The target is a PepSY domain-containing protein from Porphyromonas. The site of interest spans helical segments and a connecting loop, with aromatic and aliphatic side chains lying near positively charged ones.

Target sequence: MKNYLMKRYDLTNKEGYKIAIQDFRLITFAAVSLCLWAIFNPSRKKQKQTAEELIKQGKSNGVKEMEIIMEDRTGLHLDVPIKDVNIKTEIGSEGKTVVKVTYK

The starting design is a helical minibinder of 92 residues: VTKEIKKLLEELEEIEEDIDDEVDDELKNLKKHVKENRKVFKEILKNIEDDDDLSDDEKEDKKELLKELAEIYIEMVKEKREELREEFKKAQ

Structure prediction before any mutation:
């Protein structure tokens, strides 16, 4: 049994983006540039785009649960047009939000 | 650190040029993405060097991170290239 079924990405710091890049099978080579720019020129828009891409890739790669930690209320505005995906956003500590994704 | 990053980007360019883009669409797509990401690495390096709001120490810290990311990316590309080459051989 592979351990891909549950993923966690903390996009509130550059170490989390480095982990996302290293999860190569979940992020296409095209998305690598998005992560690079997010590390060196961070913005809420790039964080949002990265979270959306991770969720889409999780569906494609058989992930069952994903947790994404985001700054502020950015996780409330995710636009992921994917069927059979449940996204629940919870307020975390220190101005962060936790986006919990369950794939059906 | 700048000299080391430039050497890594030369290595990445050599890897890009060695990709068998005429024999397989997935290898062609990989080469395209490597070319695009190599440009991103170059642009980020230029932005760090040109940022007058950064101290010399801050510039070096960002360059060390960029170097680490370039090293990671090169290894990812090498692994994907070999994966695609093996899949191409099996399909023949």
């Amino acid at each position: 049994m592979k351990n891909y079924l549950m993923k966690r990405y903390d996009l509130t710091n550059k170490e989390g983006y480095k982990i996302a890049i290293q999860d190569f099978r979940l992020i296409t080579f095209a998305a690598v540039s998005l992560c690079l720019w997010a590390i060196f020129n961070p913005s809420r828009k790039k964080q949002k785009q990265t979270a959306e891409e991770l969720i889409k890739q999780g569906k494609s790669n058989g992930v069952k649960e994903m947790e994404i930690i985001m700054e502020d209320r950015t996780g409330l505005h995710l636009d992921v047009p994917i069927k059979d995906v449940n996204i629940k956003t919870e307020i975390g500590s220190e101005g962060k939000t936790v986006v919990k994704v369950t794939y059906k | 650190v700048t000299k080391e990053i430039k050497k890594l980007l030369e290595e990445l360019e050599e890897i890009e040029e060695d990709i068998d883009d005429e024999v397989d669409d997935e290898l062609k797509n990989l080469k395209k993405h490597v070319k695009e990401n190599r440009k991103v690495f170059k642009e980020i390096l230029k932005n760090i060097e040109d940022d007058d709001d950064l101290s010399d120490d801050e510039k070096e810290d960002k360059k060390e991170l960029l170097k680490e990311l370039a090293e990671i990316y090169i290894e990812m590309v090498k692994e994907k290239r070999e994966e695609l080459r093996e899949e191409f051989k099996k399909a023949q």

All structures here are predicted, and the outcomes drawn from them are likewise computed rather than measured. Each trial edits the best binder so far, called the reference, and edits carry forward only when they rank higher.

## Trial 1: Position 69

The binder gets tyrosine in place of Leu69, a helix 3 residue touching the target's Lys18, Leu36, Ile39 and Phe40. The variant ranks lower. Tyrosine keeps those partners, reaches target Ile21 and hydrogen-bonds to the backbone of Lys14, but its ring may fit less comfortably than leucine.

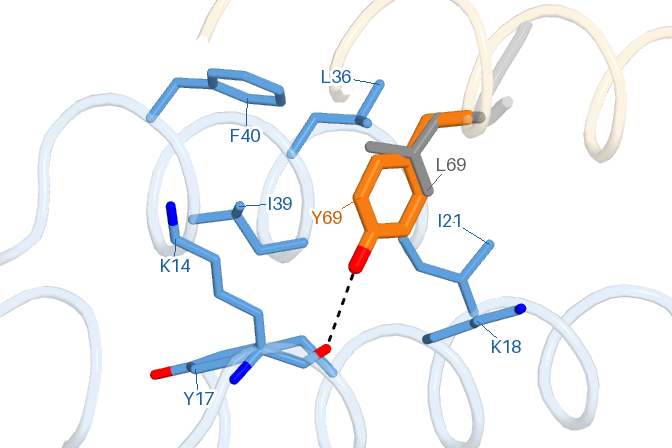
Tyrosine (orange) in place of Leu69 (gray), with target residues including Lys14, Leu36 and Phe40 in blue. In every panel, a dashed line is a polar contact in that particular model; the text goes by what most predictions agree on, which may be fewer bonds.

## Trial 2: Positions 41 and 80

Isoleucine goes in place of Phe41, which contacts target Leu36, and arginine in place of Lys80, which has no stable partner. The pair is predicted to be tolerated, without gain. Isoleucine only grazes Leu36 while arginine meets target Leu26, so the effects may cancel.

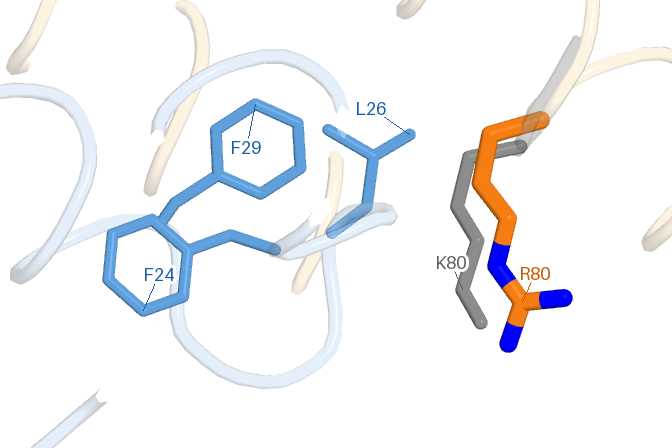
Arginine in place of Lys80, near target Phe24, Leu26 and Phe29.

## Trial 3: Positions 47 and 69

This trial puts arginine in place of Asn47, which brushes target Trp37, and lysine in place of Leu69, beside target Leu36, Ile39 and Phe40. The predicted loss is large, and no reliable pose emerges. Burying a charge at 69 is a plausible cause, though neither edit is tested alone.

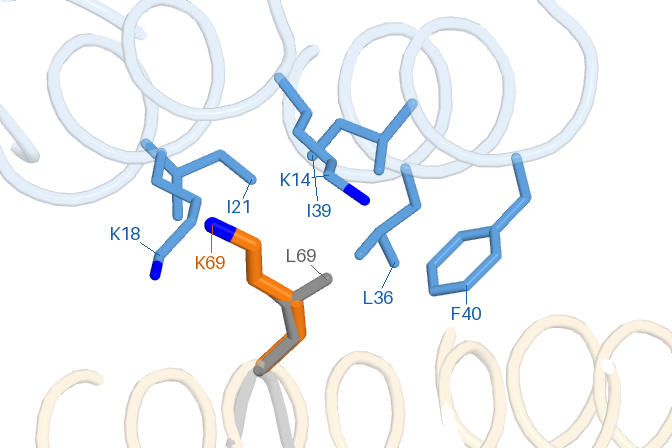
Lysine in place of Leu69, overlaid on the earlier pose near target Leu36, Ile39 and Phe40.

## Trial 4: Positions 44 and 69

Glutamine in place of Ile44 accompanies alanine in place of Leu69. Both original residues touch target Leu36 and Phe40. The design ranks far lower and cannot be placed with confidence, probably because the edits together remove much of the hydrophobic cover for this patch.

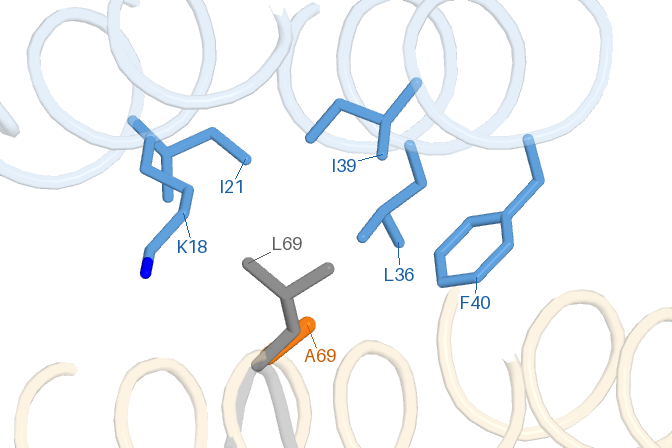
Alanine in place of Leu69, overlaid on the earlier pose near target Leu36, Ile39 and Phe40.

## Trial 5: Position 68

The edit is methionine in place of Glu68, which forms a salt bridge from helix 3 to target Lys18. It is predicted to diminish binding. Methionine still lies against the lysine, suggesting that the charge pairing is what goes missing.

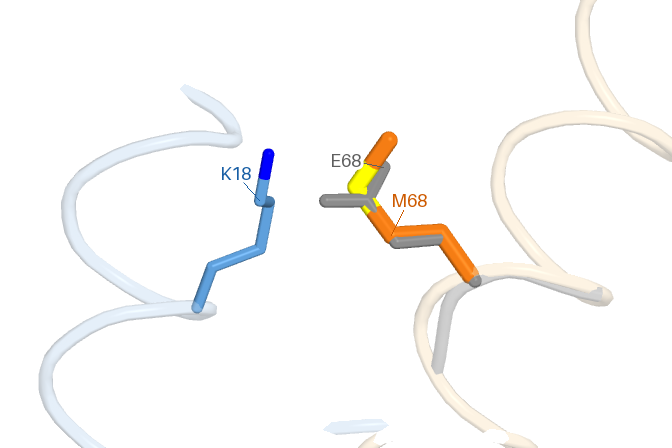
Methionine in place of Glu68, beside target Lys18.

## Trial 6: Position 37

Helix 2 receives valine in place of Asn37, a neighbor of target Val32. This ranks higher and becomes the reference. Valine keeps Val32 and adds target Phe29, two nonpolar partners that probably suit it better than they suit a polar amide.

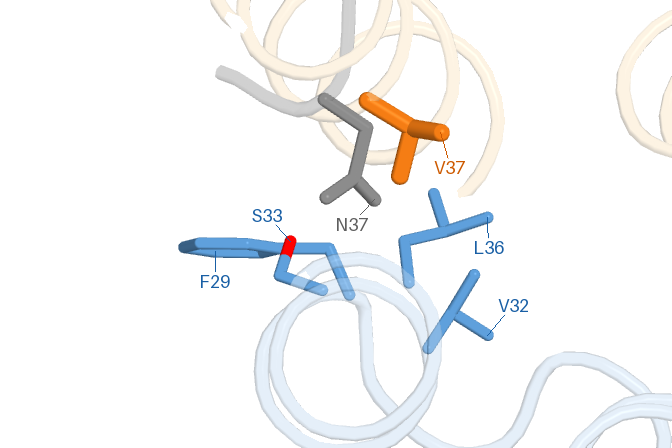
Valine in place of Asn37, with target Phe29, Val32, Ser33 and Leu36.

## Trial 7: Positions 27 and 65

Glutamine goes in place of Leu27, which lacks a consistent target contact, and threonine in place of Leu65, which touches target Lys14, Ile39 and Phe40. The result is a predicted gain, and both edits carry forward. Threonine retains Phe40 and hydrogen-bonds to Lys14, while glutamine gains no partner. The new bond may help, but the two contributions cannot be separated.

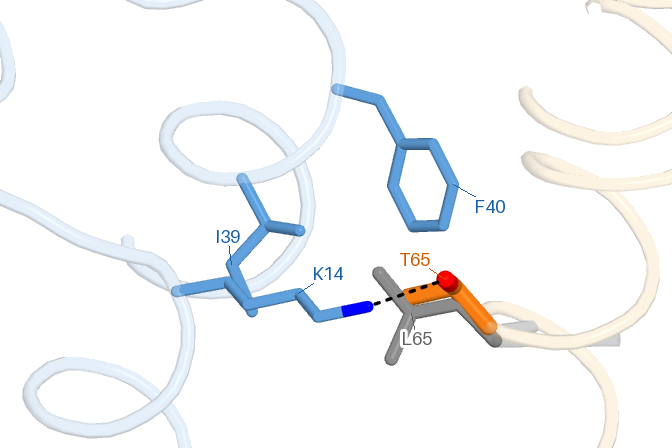
Threonine in place of Leu65, with target Lys14, Ile39 and Phe40.

## Trial 8: Positions 40 and 41

Next come tryptophan in place of Val40, which rests on target Leu36 and Trp37, and valine in place of Phe41, also on Leu36. Together they are predicted to be highly damaging, and the pose becomes uncertain. Enlarging one side chain while shrinking its neighbor may spoil helix 2's fit.

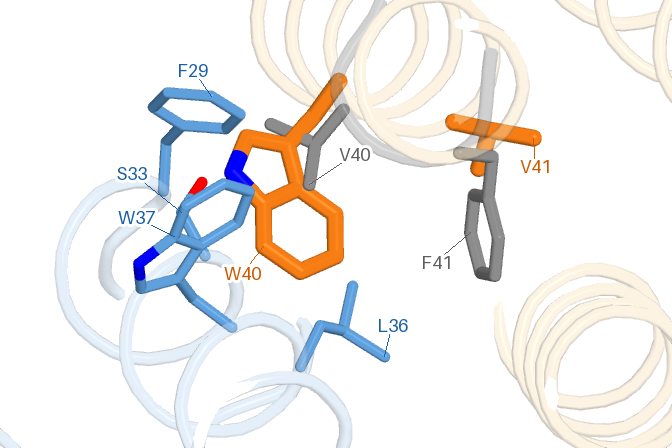
Tryptophan in place of Val40 and valine in place of Phe41, near target Leu36 and Trp37.

## Trial 9: Position 69

Tyrosine in place of Leu69 returns on the updated reference, where leucine still touches target Lys18, Leu36, Ile39 and Phe40. It ranks far lower. Tyrosine keeps these contacts and again bonds to the target's Lys14 backbone, while binder Lys32 loses target Phe29. The bulky ring may shift the binder.

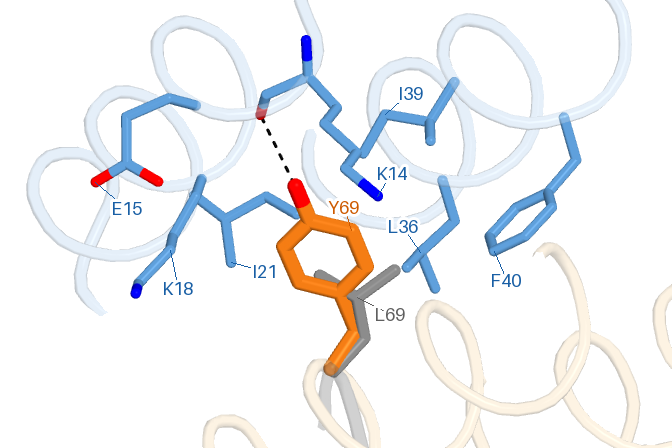
Tyrosine in place of Leu69, among target Lys14, Lys18, Leu36 and Phe40.

## Trial 10: Position 44

Leucine goes in place of Ile44, which reaches from helix 2 to target Leu36, Trp37 and Phe40. The ranking is essentially unchanged. Leucine holds the same partners, although binder Asn47 loses Trp37. Matching size and hydrophobicity probably make it an adequate substitute.

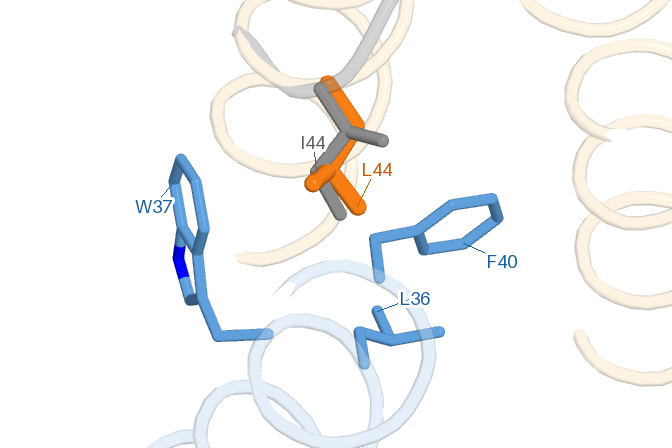
Leucine in place of Ile44, against target Leu36, Trp37 and Phe40.

## Trial 11: Position 66

Helix 3 takes methionine in place of Leu66, which leans on target Phe40. The edit is predicted to be tolerated, and the reference stays. Binder Asn47 loses target Trp37, but methionine keeps Phe40, apparently supplying a comparable nonpolar surface.

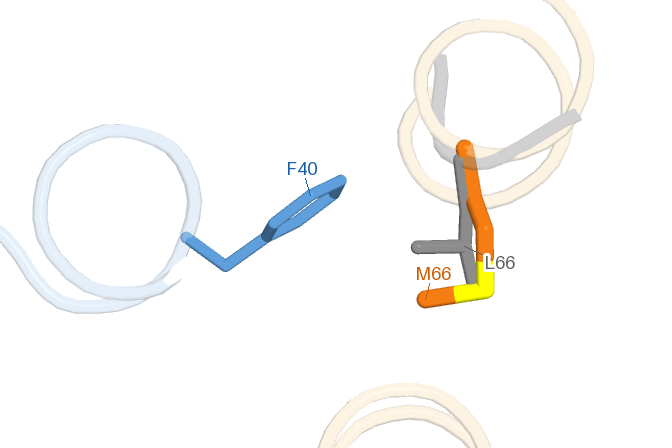
Methionine in place of Leu66, beside target Phe40.

## Trial 12: Position 44

Here methionine stands in place of Ile44, the residue facing target Leu36, Trp37 and Phe40. This is predicted to impair binding severely. Those contacts survive, but binder Val40 trades target Leu36 for Phe29, binder Val37 loses target Val32, and binder Lys32 loses Phe29. The longer, unbranched chain may disturb how helix 2 sits.

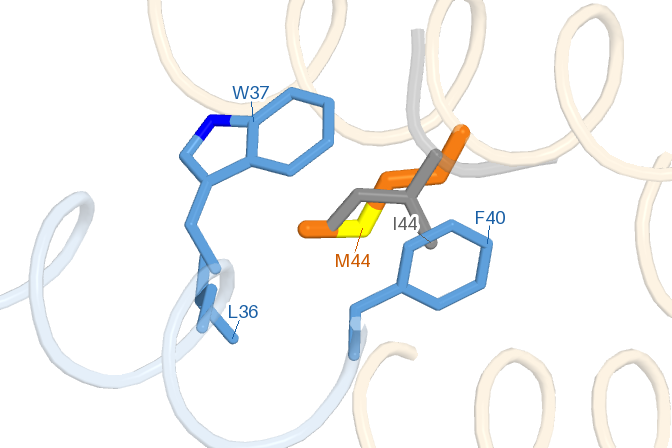
Methionine in place of Ile44, against target Leu36, Trp37 and Phe40.

## Trial 13: Position 68

Aspartate goes in place of Glu68, the salt-bridge partner of target Lys18. The design ranks about level with the reference. The bridge persists, so charge seems to matter more here than length.

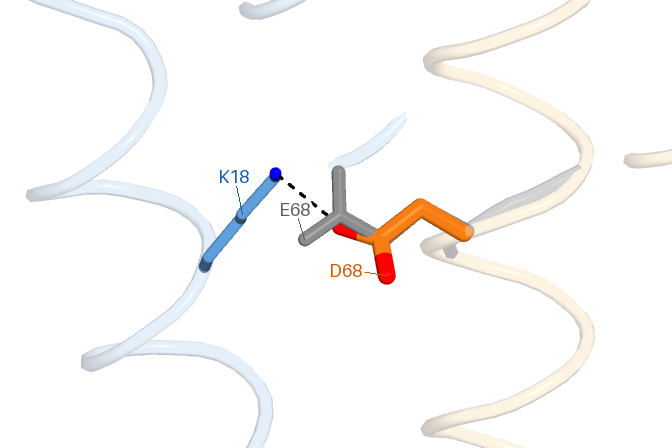
Aspartate in place of Glu68, beside target Lys18.

## Trial 14: Position 40

The edit is isoleucine in place of Val40, which contacts target Leu36 and Trp37. It brings a predicted loss. Isoleucine adds target Phe29 and Ser33, but binder Lys32, His33 and Val37 lose target Phe29, Thr28 and Val32, respectively. The extra bulk may lift these neighbors away.

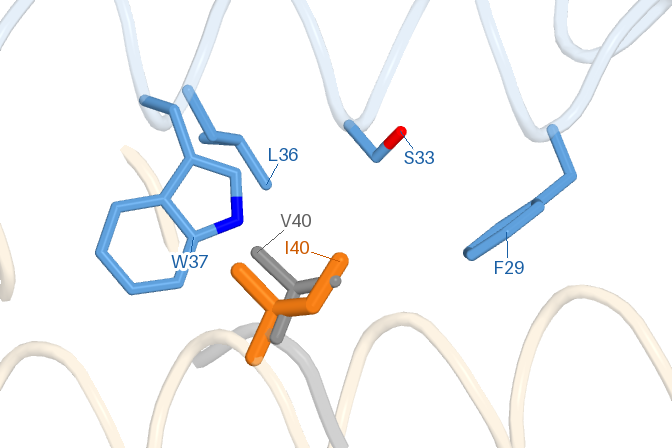
Isoleucine in place of Val40, with target Phe29, Ser33, Leu36 and Trp37.

## Trial 15: Position 68

Tryptophan is tried in place of Glu68, which pairs with target Lys18. The variant ranks far lower, with no dependable pose. A large neutral ring cannot form the salt bridge and may also crowd the interface.

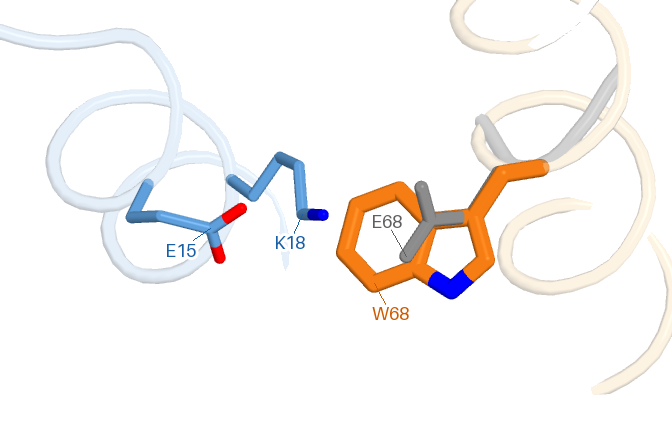
Tryptophan in place of Glu68, overlaid on the earlier pose near target Glu15 and Lys18.

## Trial 16: Position 66

This trial puts glutamate in place of Leu66, next to target Phe40. It is predicted to diminish binding sharply. Glutamate still touches Phe40, but binder Lys32, His33 and Asn47 lose target Phe29, Val32 and Trp37, respectively. Holding a charge against a nonpolar ring, partly away from water, is probably costly.

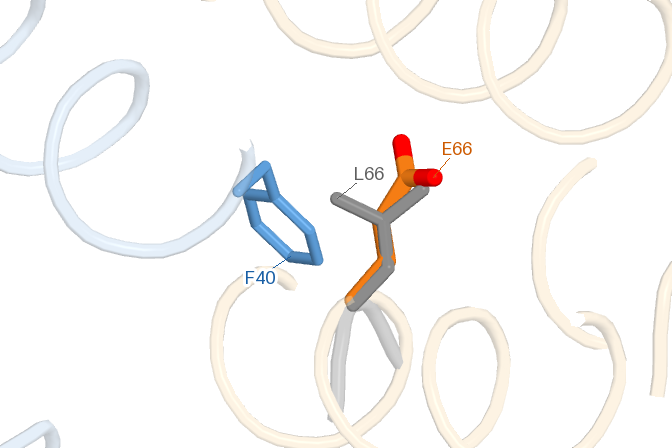
Glutamate in place of Leu66, beside target Phe40.

## Trial 17: Position 48

Helix 2 gets tryptophan in place of Ile48, another partner of target Phe40. A large predicted loss follows. Tryptophan also touches Phe40, so the contacts do not explain the result.

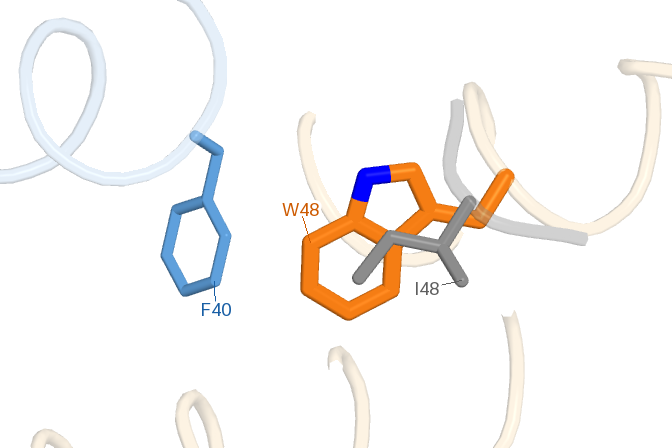
Tryptophan in place of Ile48, beside target Phe40.

## Trial 18: Position 33

Aspartate goes in place of His33, which touches target Leu26, Thr28, Phe29 and Val32 and hydrogen-bonds to the backbone of Thr28 and Phe29. The edit is predicted to boost binding and joins the reference.

Aspartate keeps only the Thr28 contact and the Phe29 backbone bond. Elsewhere, binder Tyr73 leaves target Leu26 and bonds to the backbone of Ile27, binder Val40 gains target Phe29, and binder Glu68 settles against target Lys18, while binder Lys32 and Asn47 lose contacts. A small carboxylate may suit the start of the target helix at Phe29, where backbone NH groups tend to be exposed.

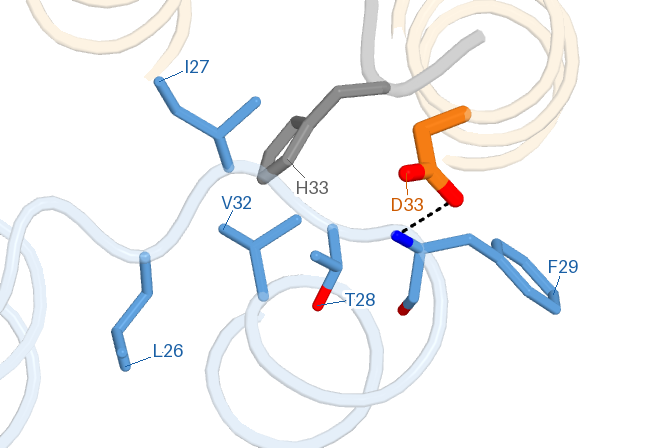
Aspartate in place of His33, near target Ile27, Thr28 and Phe29.

## Trial 19: Positions 66 and 73

Proline goes in place of Leu66, which contacts target Phe40, and phenylalanine in place of Tyr73, which touches target Ile27 and Val32 and bonds to Ile27's backbone. The pair ranks far lower and yields no trustworthy pose. Proline may distort helix 3, and phenylalanine lacks the bonding hydroxyl, so either could be responsible.

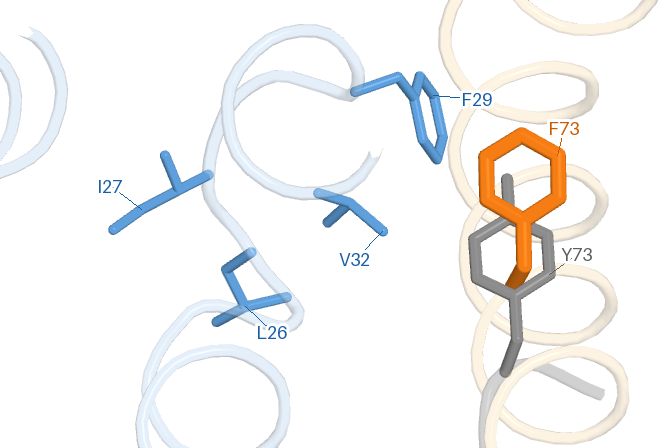
Phenylalanine in place of Tyr73, near target Leu26, Ile27, Phe29 and Val32.

## What the predictions favor

The best design comes from trial 18 and ranks far higher than the start. It carries Gln27, Asp33, Val37 and Thr65.

Final sequence: VTKEIKKLLEELEEIEEDIDDEVDDEQKNLKKDVKEVRKVFKEILKNIEDDDDLSDDEKEDKKETLKELAEIYIEMVKEKREELREEFKKAQ

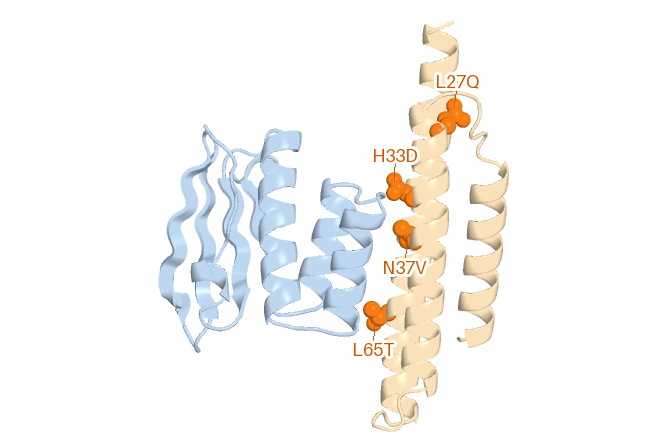
The final complex, with the target pale blue, the binder pale orange and side chains that differ from the start as orange spheres.

The predictions favor closely fitted nonpolar side chains over the target's Leu36, Trp37, Ile39 and Phe40. On the binder, that means valine at 40, isoleucine or leucine at 44, isoleucine at 48, leucine or methionine at 66, and leucine at 69. Valine at 37 extends this surface to target Phe29 and Val32.

Around that core, the favored design has polar partners: an acid at 68 for target Lys18, threonine at 65 for target Lys14, and aspartate at 33 and tyrosine at 73 for the target backbone in and beside the loop. The evidence is firmer for 33 and 68, which are tested alone.

The predictions argue against charges in the hydrophobic patch, removing the acid at 68, methionine at 44, and larger side chains at 40, 48 or 69. Even when a bigger residue touches more of this target, the modelled complex can fare worse.